# Editing a nanobody against a Roseateles surface antigen domain

The target is a surface antigen domain-containing protein from Roseateles.

Target sequence: MSAFAAGDFKVMRDNPFTRFNAADQALLQASIDKALLAEAEGQEQAWKNDKSRASGAVWGLARYQDKGQACRKLRVRNQFGKMISEGVFNFCKQPNGEWKLLGPDLEP

Starting nanobody (numbered sequentially along the chain): QVQLQESGGGLVQAGGSLRLSCVASGRTISNDETVWFRQAPGKERKFVAAILWLFTRYAESVKGRFTISRDNAKNTVHLQMNSLKPEDTAVYYCHSYDFRDDRHYWGKGTQVTVSS

Backbone model:
Amino acid sequence: MSAFAAGDFKVMRDNPFTRFNAADQALLQASIDKALLAEAEGQEQAWKNDKSRASGAVWGLARYQDKGQACRKLRVRNQFGKMISEGVFNFCKQPNGEWKLLGPDLEP
Amino acid sequence: QVQLQESGGGLVQAGGSLRLSCVASGRTISNDETVWFRQAPGKERKFVAAILWLFTRYAESVKGRFTISRDNAKNTVHLQMNSLKPEDTAVYYCHSYDFRDDRHYWGKGTQVTVSS
């Protein structure tokens, strides 16, 4: 169901990411980087900012190939106080060696 | 001075594709919630798609046909619109919102017209 335009500009206000500051986001990115490189599936890469209510974890899931690129699914849980959000995202290694998000799985 | 500018609208036949862009200047929007809305003549503005960091949401009427994405290097959010239908005809607006300082910005809109 679509949100009504006039009354709701804050479509994702219940997502913990809305509360993350720059330091929180850097910790999250570091955990993503570690999870992409972790050999074992399901190895937890937890993070917490002691100076904020932000925390989370990232797990490296299945590896696969797409159009000749190495790809990996990551489970990402974000938390801010009691607010929690979790999703699965696909990352694929680009020719320049960097990992690029291809987007979340379309099925929540 | 913060400005959002939409582009990429136009006239297209049903079944075709368009790619809209929302380019921000005066501030970085990479951590904002960016939302595409659309408004047909005489109707209320309606939600189309939203992106916040890696998270996306879509109106049911566009799910599977439209894709929202962000290019941080260009400070731009895109809306790829495939399999367009006459009912997609509207002015499309981008909206950017920073939850940290409660600031809202709107673009001026870009017209999309889908002919049958």

However plausible they seem, all structures and binding effects here are computed predictions, not measurements.

## p.Asn31Arg/p.Ile51Val

Does this candidate sacrifice binding strength?

Prediction: No, strength is roughly preserved, and the starting sequence remains the working design. In CDR1, Asn31 hydrogen-bonds to target Gln25, which arginine only grazes. CDR2 position 51 brushes target Met12 with either side chain. That hydrogen bond seems dispensable here.

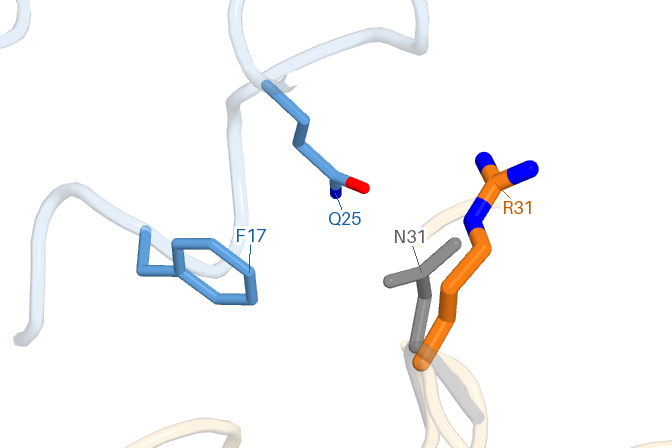
p.Asn31Arg near target Phe17 and Gln25, with the old side chain gray, the new one orange and target residues blue. In every panel, a dashed line is a polar contact in that particular model; the text counts only contacts that most of the models share.

## p.Ala50Gln/p.Phe55Tyr

Keep or toss these CDR2 edits, binding-wise?

Prediction: Toss; binding worsens. Ala50 rests against target Val11, whereas glutamine reaches Phe9. Tyr55 keeps target Met12 and Phe89 but trades Asn15 for Leu106. The binder shifts and, despite new contacts elsewhere, its Glu33 loses target Lys10 and Val11, including a backbone hydrogen bond. Crowding at position 50 is one possible cause.

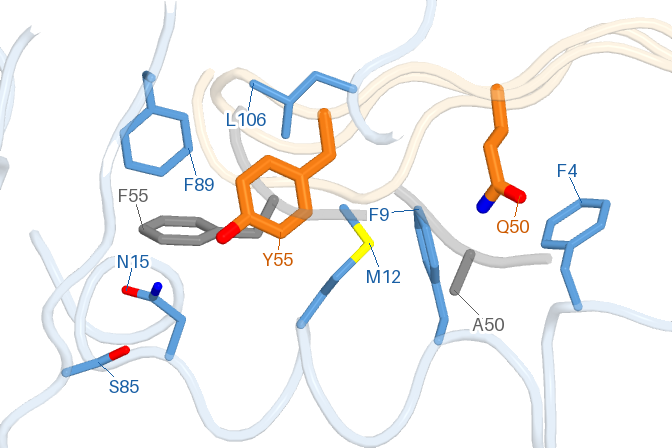
p.Ala50Gln/p.Phe55Tyr near target Phe9, Met12, Asn15 and Phe89.

## p.Leu52Phe/p.Leu54Arg

How does this candidate affect affinity for the target?

Prediction: Affinity falls sharply, and no reliable binding arrangement emerges. In CDR2, Leu52 normally nestles against target Met12, Asn15 and Phe17, and Leu54 against Phe89 and Leu101. A rigid ring may overfill the first site, while a charge would suit the oily second site poorly.

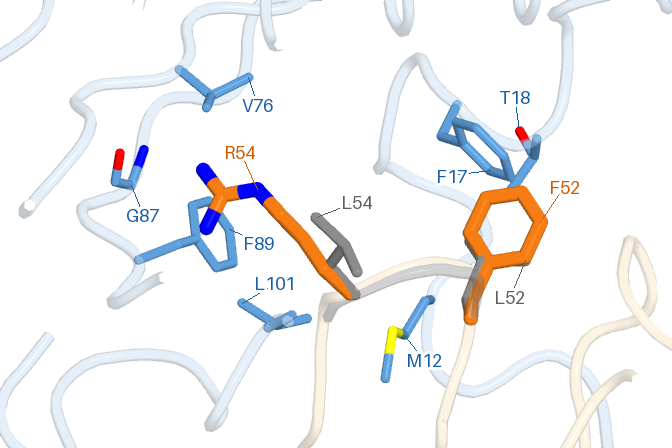
p.Leu52Phe/p.Leu54Arg laid onto the earlier pose, near target Met12, Phe17, Phe89 and Leu101.

## p.Leu52Ile/p.Phe99Tyr

Should this candidate be considered a downgrade from the working design?

Prediction: No, an upgrade, and it becomes the working design. Ile52 keeps leucine's partners and adds target Thr18. In CDR3, Tyr99 preserves the ring's contacts with target Lys10, Arg13 and Thr18 and adds a hydrogen bond to the Arg13 backbone. Binder Asn31 also gains target Phe17, while Glu33 and Ala50 pack against target Met12. Either edit could contribute.

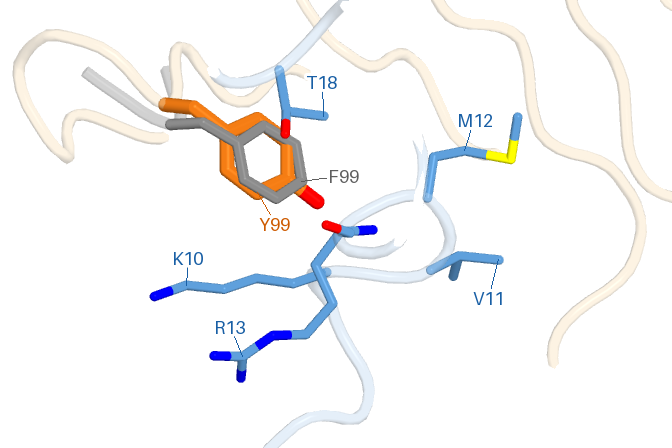
p.Phe99Tyr near target Lys10, Arg13 and Thr18.

## p.Glu33Pro/p.Trp53Asp

Do these edits cost binding strength?

Prediction: Yes, heavily, and the binder's placement becomes uncertain. Glu33 in CDR1 hydrogen-bonds to the backbone of target Val11 and Met12, which proline's side chain cannot do. Trp53 in CDR2 covers target Phe17, Leu28, Ile32 and Val76, a hydrophobic patch likely to disfavor aspartate.

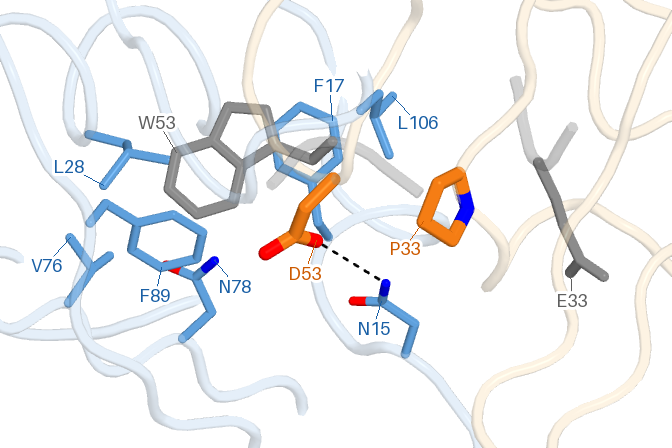
p.Glu33Pro/p.Trp53Asp near target Asn15, Phe17, Leu28 and Val76.

## p.Ala50Leu/p.Tyr99Trp

For binding, is this pair one to keep or toss?

Prediction: Toss; binding is far worse, with no dependable pose. Both edits add bulk. Ala50 already touches target Val11 and Met12, so leucine may not fit. Tryptophan lacks the hydroxyl with which Tyr99 presumably reaches the target's Arg13 backbone.

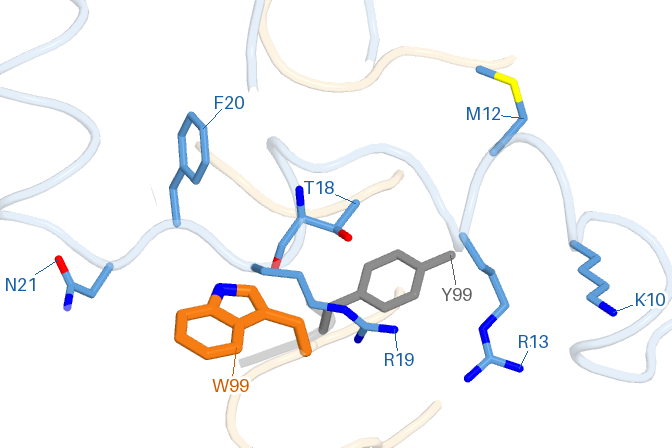
p.Tyr99Trp near target Lys10, Arg13 and Thr18.

## p.Phe55Val/p.Tyr97Asn

What effect do these edits have on affinity?

Prediction: Affinity drops steeply. In the working design, Phe55 spans target Asn15, Ser85, Glu86 and Phe89; valine reaches only Met12. Tyr97 in CDR3 lies against target Lys10 and hydrogen-bonds to it, while asparagine merely skims Phe9 and Lys10. Binder Asn31 also loses target Phe17. The shorter side chains apparently cannot cover what the rings do.

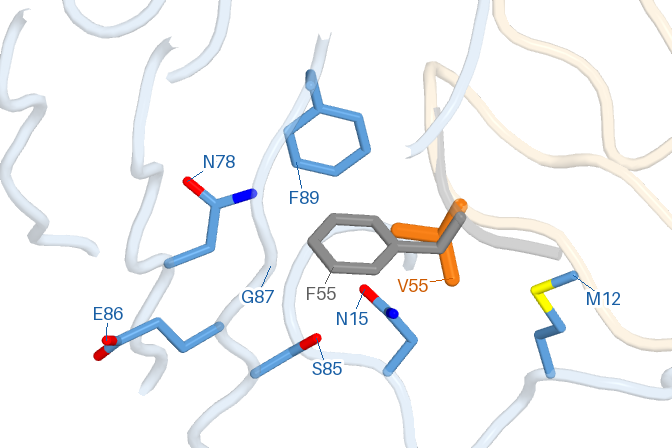
p.Phe55Val near target Met12, Asn15, Ser85, Glu86 and Phe89.

## p.Tyr99His/p.Asp102Gly

Is this CDR3 candidate a step down from the working design?

Prediction: Yes, a major downgrade, leaving the complex poorly defined. Glycine removes Asp102's salt bridge to target Lys10. Histidine is shorter than tyrosine and may miss the target's Arg13 backbone. Their separate effects are unknown.

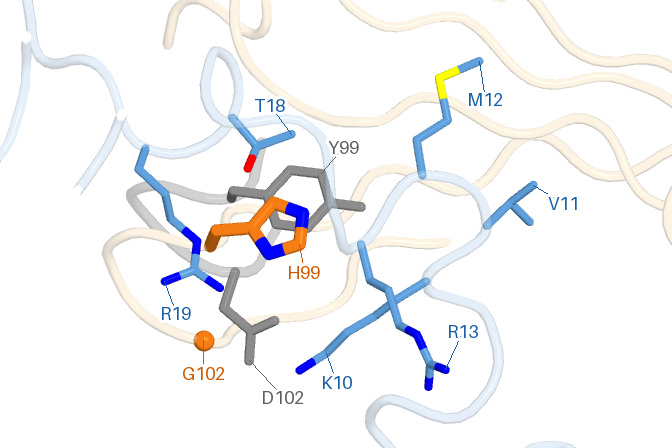
p.Tyr99His/p.Asp102Gly near target Lys10, Arg13 and Thr18.

## p.Ala50Ile/p.Tyr99Glu

Is binding strength sacrificed with this pair?

Prediction: Yes, severely, and no convincing pose appears. Branched isoleucine may crowd target Val11 and Met12. Glutamate might seem a match for target Lys10 and Arg13, but it gives up the flat ring that lies against them.

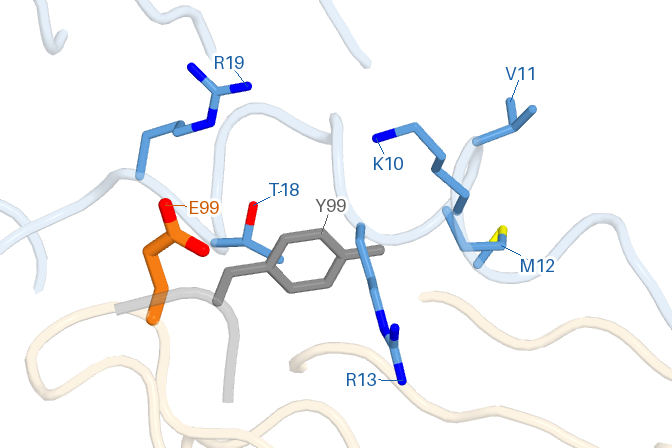
p.Tyr99Glu near target Lys10, Arg13 and Thr18.

## p.Phe55Leu/p.Arg57Tyr

Keep or toss this candidate, as far as binding goes?

Prediction: Toss; binding worsens greatly, and the binder has no clear placement. Arg57 in CDR2 hydrogen-bonds to the target's Val11 backbone, leans on Met12 and forms a salt bridge with Asp14. Tyrosine cannot supply that charge, and leucine probably covers less of the target around Phe89 than Phe55 does.

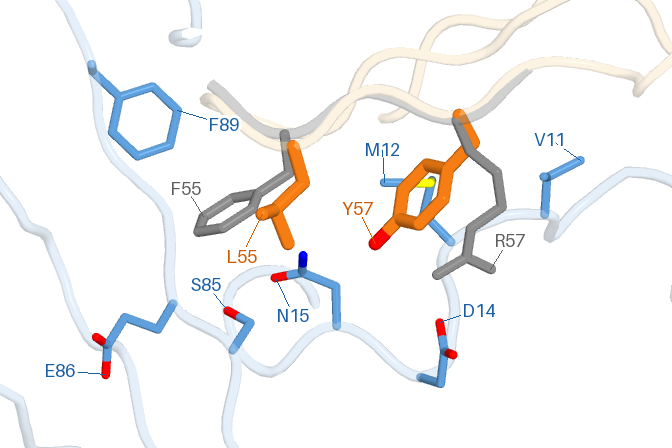
p.Phe55Leu/p.Arg57Tyr laid onto the earlier pose, near target Val11, Asp14, Asn15 and Phe89.

## p.Asn31Glu/p.Leu54Trp

What happens to affinity with these edits?

Prediction: Affinity decreases markedly, without a trustworthy pose. Glutamate puts a negative charge where neutral Asn31 meets target Phe17 and Gln25. Tryptophan is much larger than Leu54, which fits against target Phe89, Phe91 and Leu101. Either mismatch could be responsible.

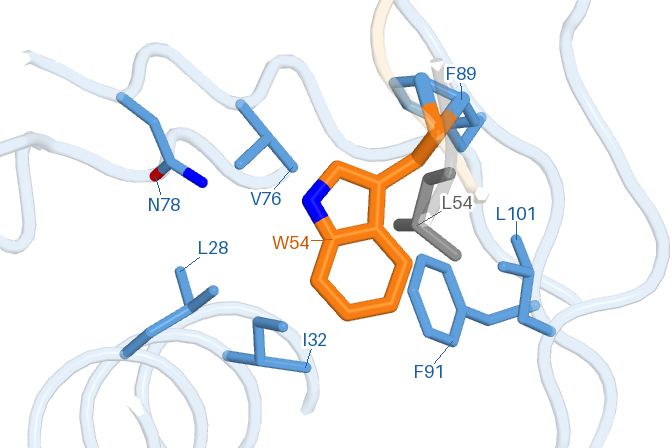
p.Leu54Trp near target Ile32, Phe89, Phe91 and Leu101.

## p.Leu54Trp/p.Thr56Val

Would this candidate count as a downgrade?

Prediction: Yes, though milder than the previous one. Trp54 keeps leucine's partners and adds target Ile32, but binder Asn31 loses target Phe17 and Ile52 loses target Asn15. CDR2 position 56 only brushes target Met12 and Pro104 either way. The large ring may unsettle nearby packing. Since a pose survives here, Glu31 may have contributed to the previous result.

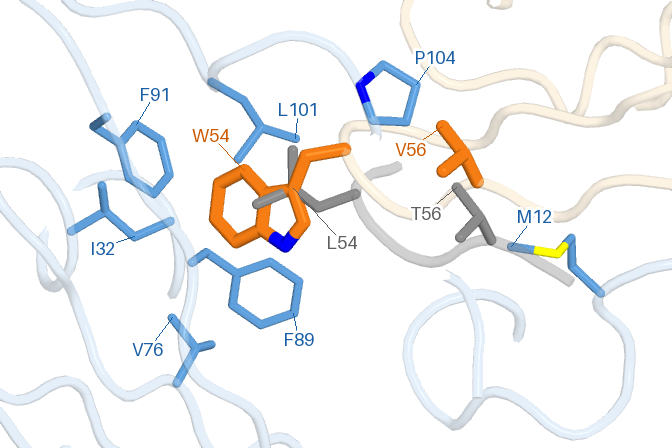
p.Leu54Trp/p.Thr56Val near target Ile32, Phe89, Phe91 and Pro104.

## p.Glu33Trp/p.Tyr97Gln

Does this pair give up binding strength?

Prediction: Yes, a great deal, and the pose is unresolved. Tryptophan replaces Glu33's hydrogen-bond acceptors with bulk beside the backbone of target Val11 and Met12. Glutamine can hydrogen-bond but lacks Tyr97's ring for supporting target Lys10. Both edits probably disturb the grip on this loop.

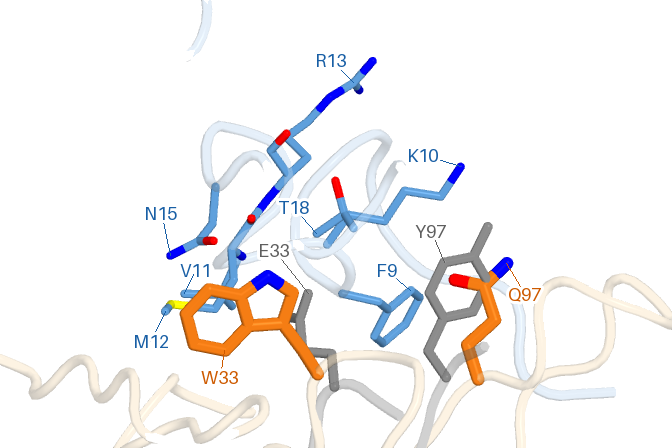
p.Glu33Trp/p.Tyr97Gln laid onto the earlier pose, near target Lys10, Val11 and Met12.

## p.Trp53His/p.His104Ser

Binding-wise, should these edits be kept or tossed?

Prediction: Keep; binding improves greatly, making this the working design. His53 retains target Phe17 and Leu28 but releases Ile32 and Val76. Binder Leu54 now reaches target Val76 and Asn31 packs against target Gln25, although Ile52 loses target Asn15. CDR3 position 104 has no consistent contact before or after. A smaller ring may let CDR2 settle better, but the contacts do not explain so large a gain or isolate either edit.

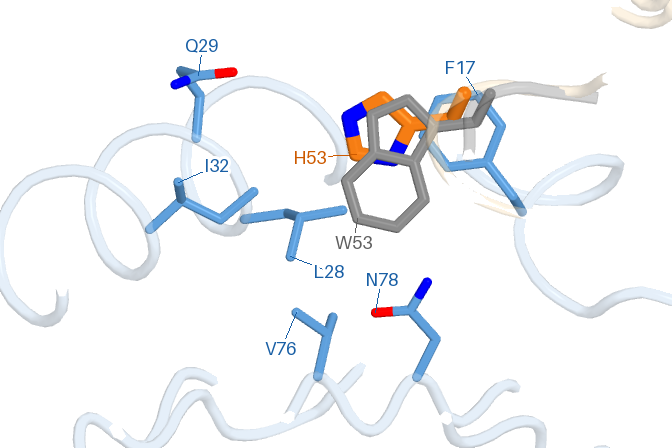
p.Trp53His near target Phe17, Leu28, Ile32 and Val76.

## p.Phe55Tyr/p.Ser104Asp

How does affinity respond to this pair?

Prediction: Affinity is much lower, with no credible pose. Tyrosine adds a hydroxyl where Phe55 meets target Asn15, Ser85, Glu86 and Phe89, perhaps with too little room. Aspartate adds charge where Ser104 has no lasting partner. Both Tyr55 candidates fare poorly, though each carries another edit.

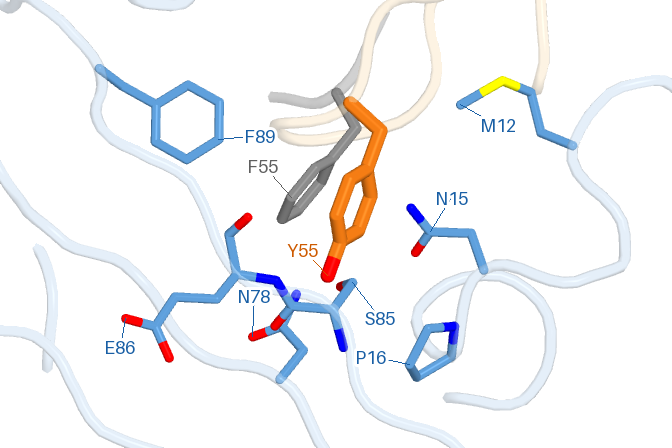
p.Phe55Tyr laid onto the earlier pose, near target Asn15, Ser85, Glu86 and Phe89.

## p.His53Trp/p.Ser104Asp

Should this pair be regarded as a downgrade from the working design?

Prediction: Yes, a downgrade. Trp53 regains target Ile32 and Val76, while binder Leu54 loses target Val76, suggesting that the two compete for space. Asp104 touches target Phe9 and may share responsibility. It is compatible with a pose here, which casts further suspicion on Tyr55 in the previous candidate.

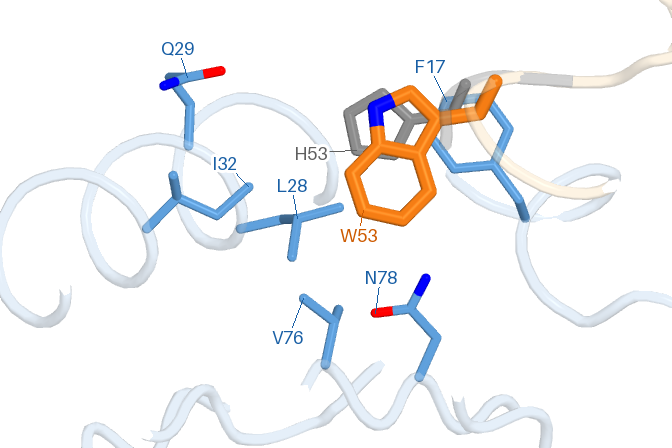
p.His53Trp near target Phe17, Leu28, Ile32 and Val76.

## p.Leu54Tyr/p.Tyr99Gln

Does this candidate sacrifice binding strength?

Prediction: Yes, drastically, and the binder cannot be placed reliably. Tyrosine brings bulk and a hydroxyl to Leu54's hydrophobic site among target Val76, Phe89, Phe91 and Leu101. Glutamine removes the ring lying against target Lys10, Arg13 and Thr18. Both plausibly weaken the fit.

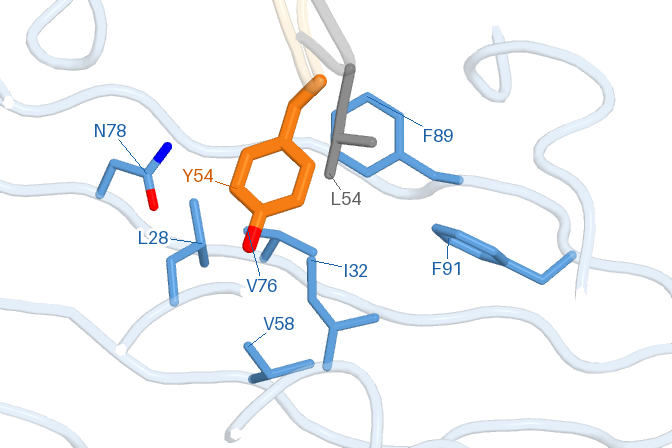
p.Leu54Tyr laid onto the earlier pose, near target Val76, Phe89 and Phe91.

## The resulting design

The best design carries p.Leu52Ile/p.Trp53His/p.Phe99Tyr/p.His104Ser. It has a confidently modelled interface and is predicted to bind far better than the start.

Final sequence: QVQLQESGGGLVQAGGSLRLSCVASGRTISNDETVWFRQAPGKERKFVAAIIHLFTRYAESVKGRFTISRDNAKNTVHLQMNSLKPEDTAVYYCHSYDYRDDRSYWGKGTQVTVSS

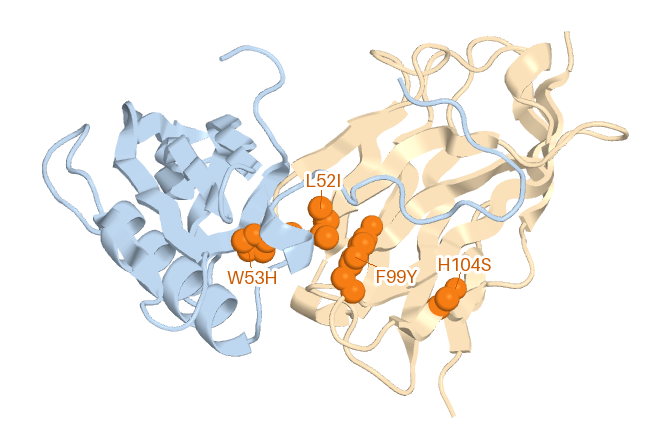
The whole final complex, with the target pale blue, the binder pale orange and side chains that differ from the start as orange spheres.

## What this target wants from a binder

Because the edits come in pairs, preferences at single positions are inferences.

Along the target's Phe9 to Asp14 loop, the predictions favor backbone hydrogen bonds and matched charges. Binder Glu33, Arg57 and Tyr99 engage the backbone, Arg57 pairs with target Asp14, and Tyr97 and Asp102 hold target Lys10. Small Ala50 leaves room for target Val11, which also meets binder Val35 and Phe47. Binder Phe37, His95 and Trp106 surround target Phe9.

On the neighboring hydrophobic surface, the predictions favor close fit over bulk. Binder Ile52 meets target Met12, Phe17 and Thr18, and compact His53, kept together with Ser104, meets target Phe17 and Leu28. Binder Leu54 fills the patch at target Val76, Phe89, Phe91 and Leu101, with Phe55 alongside.

The predictions argue against enlarging binder positions 50 or 54, putting charge at 53 or 54, replacing Glu33, Phe55, Arg57, Tyr97 or Asp102, and using anything tried at 99 other than tyrosine or phenylalanine.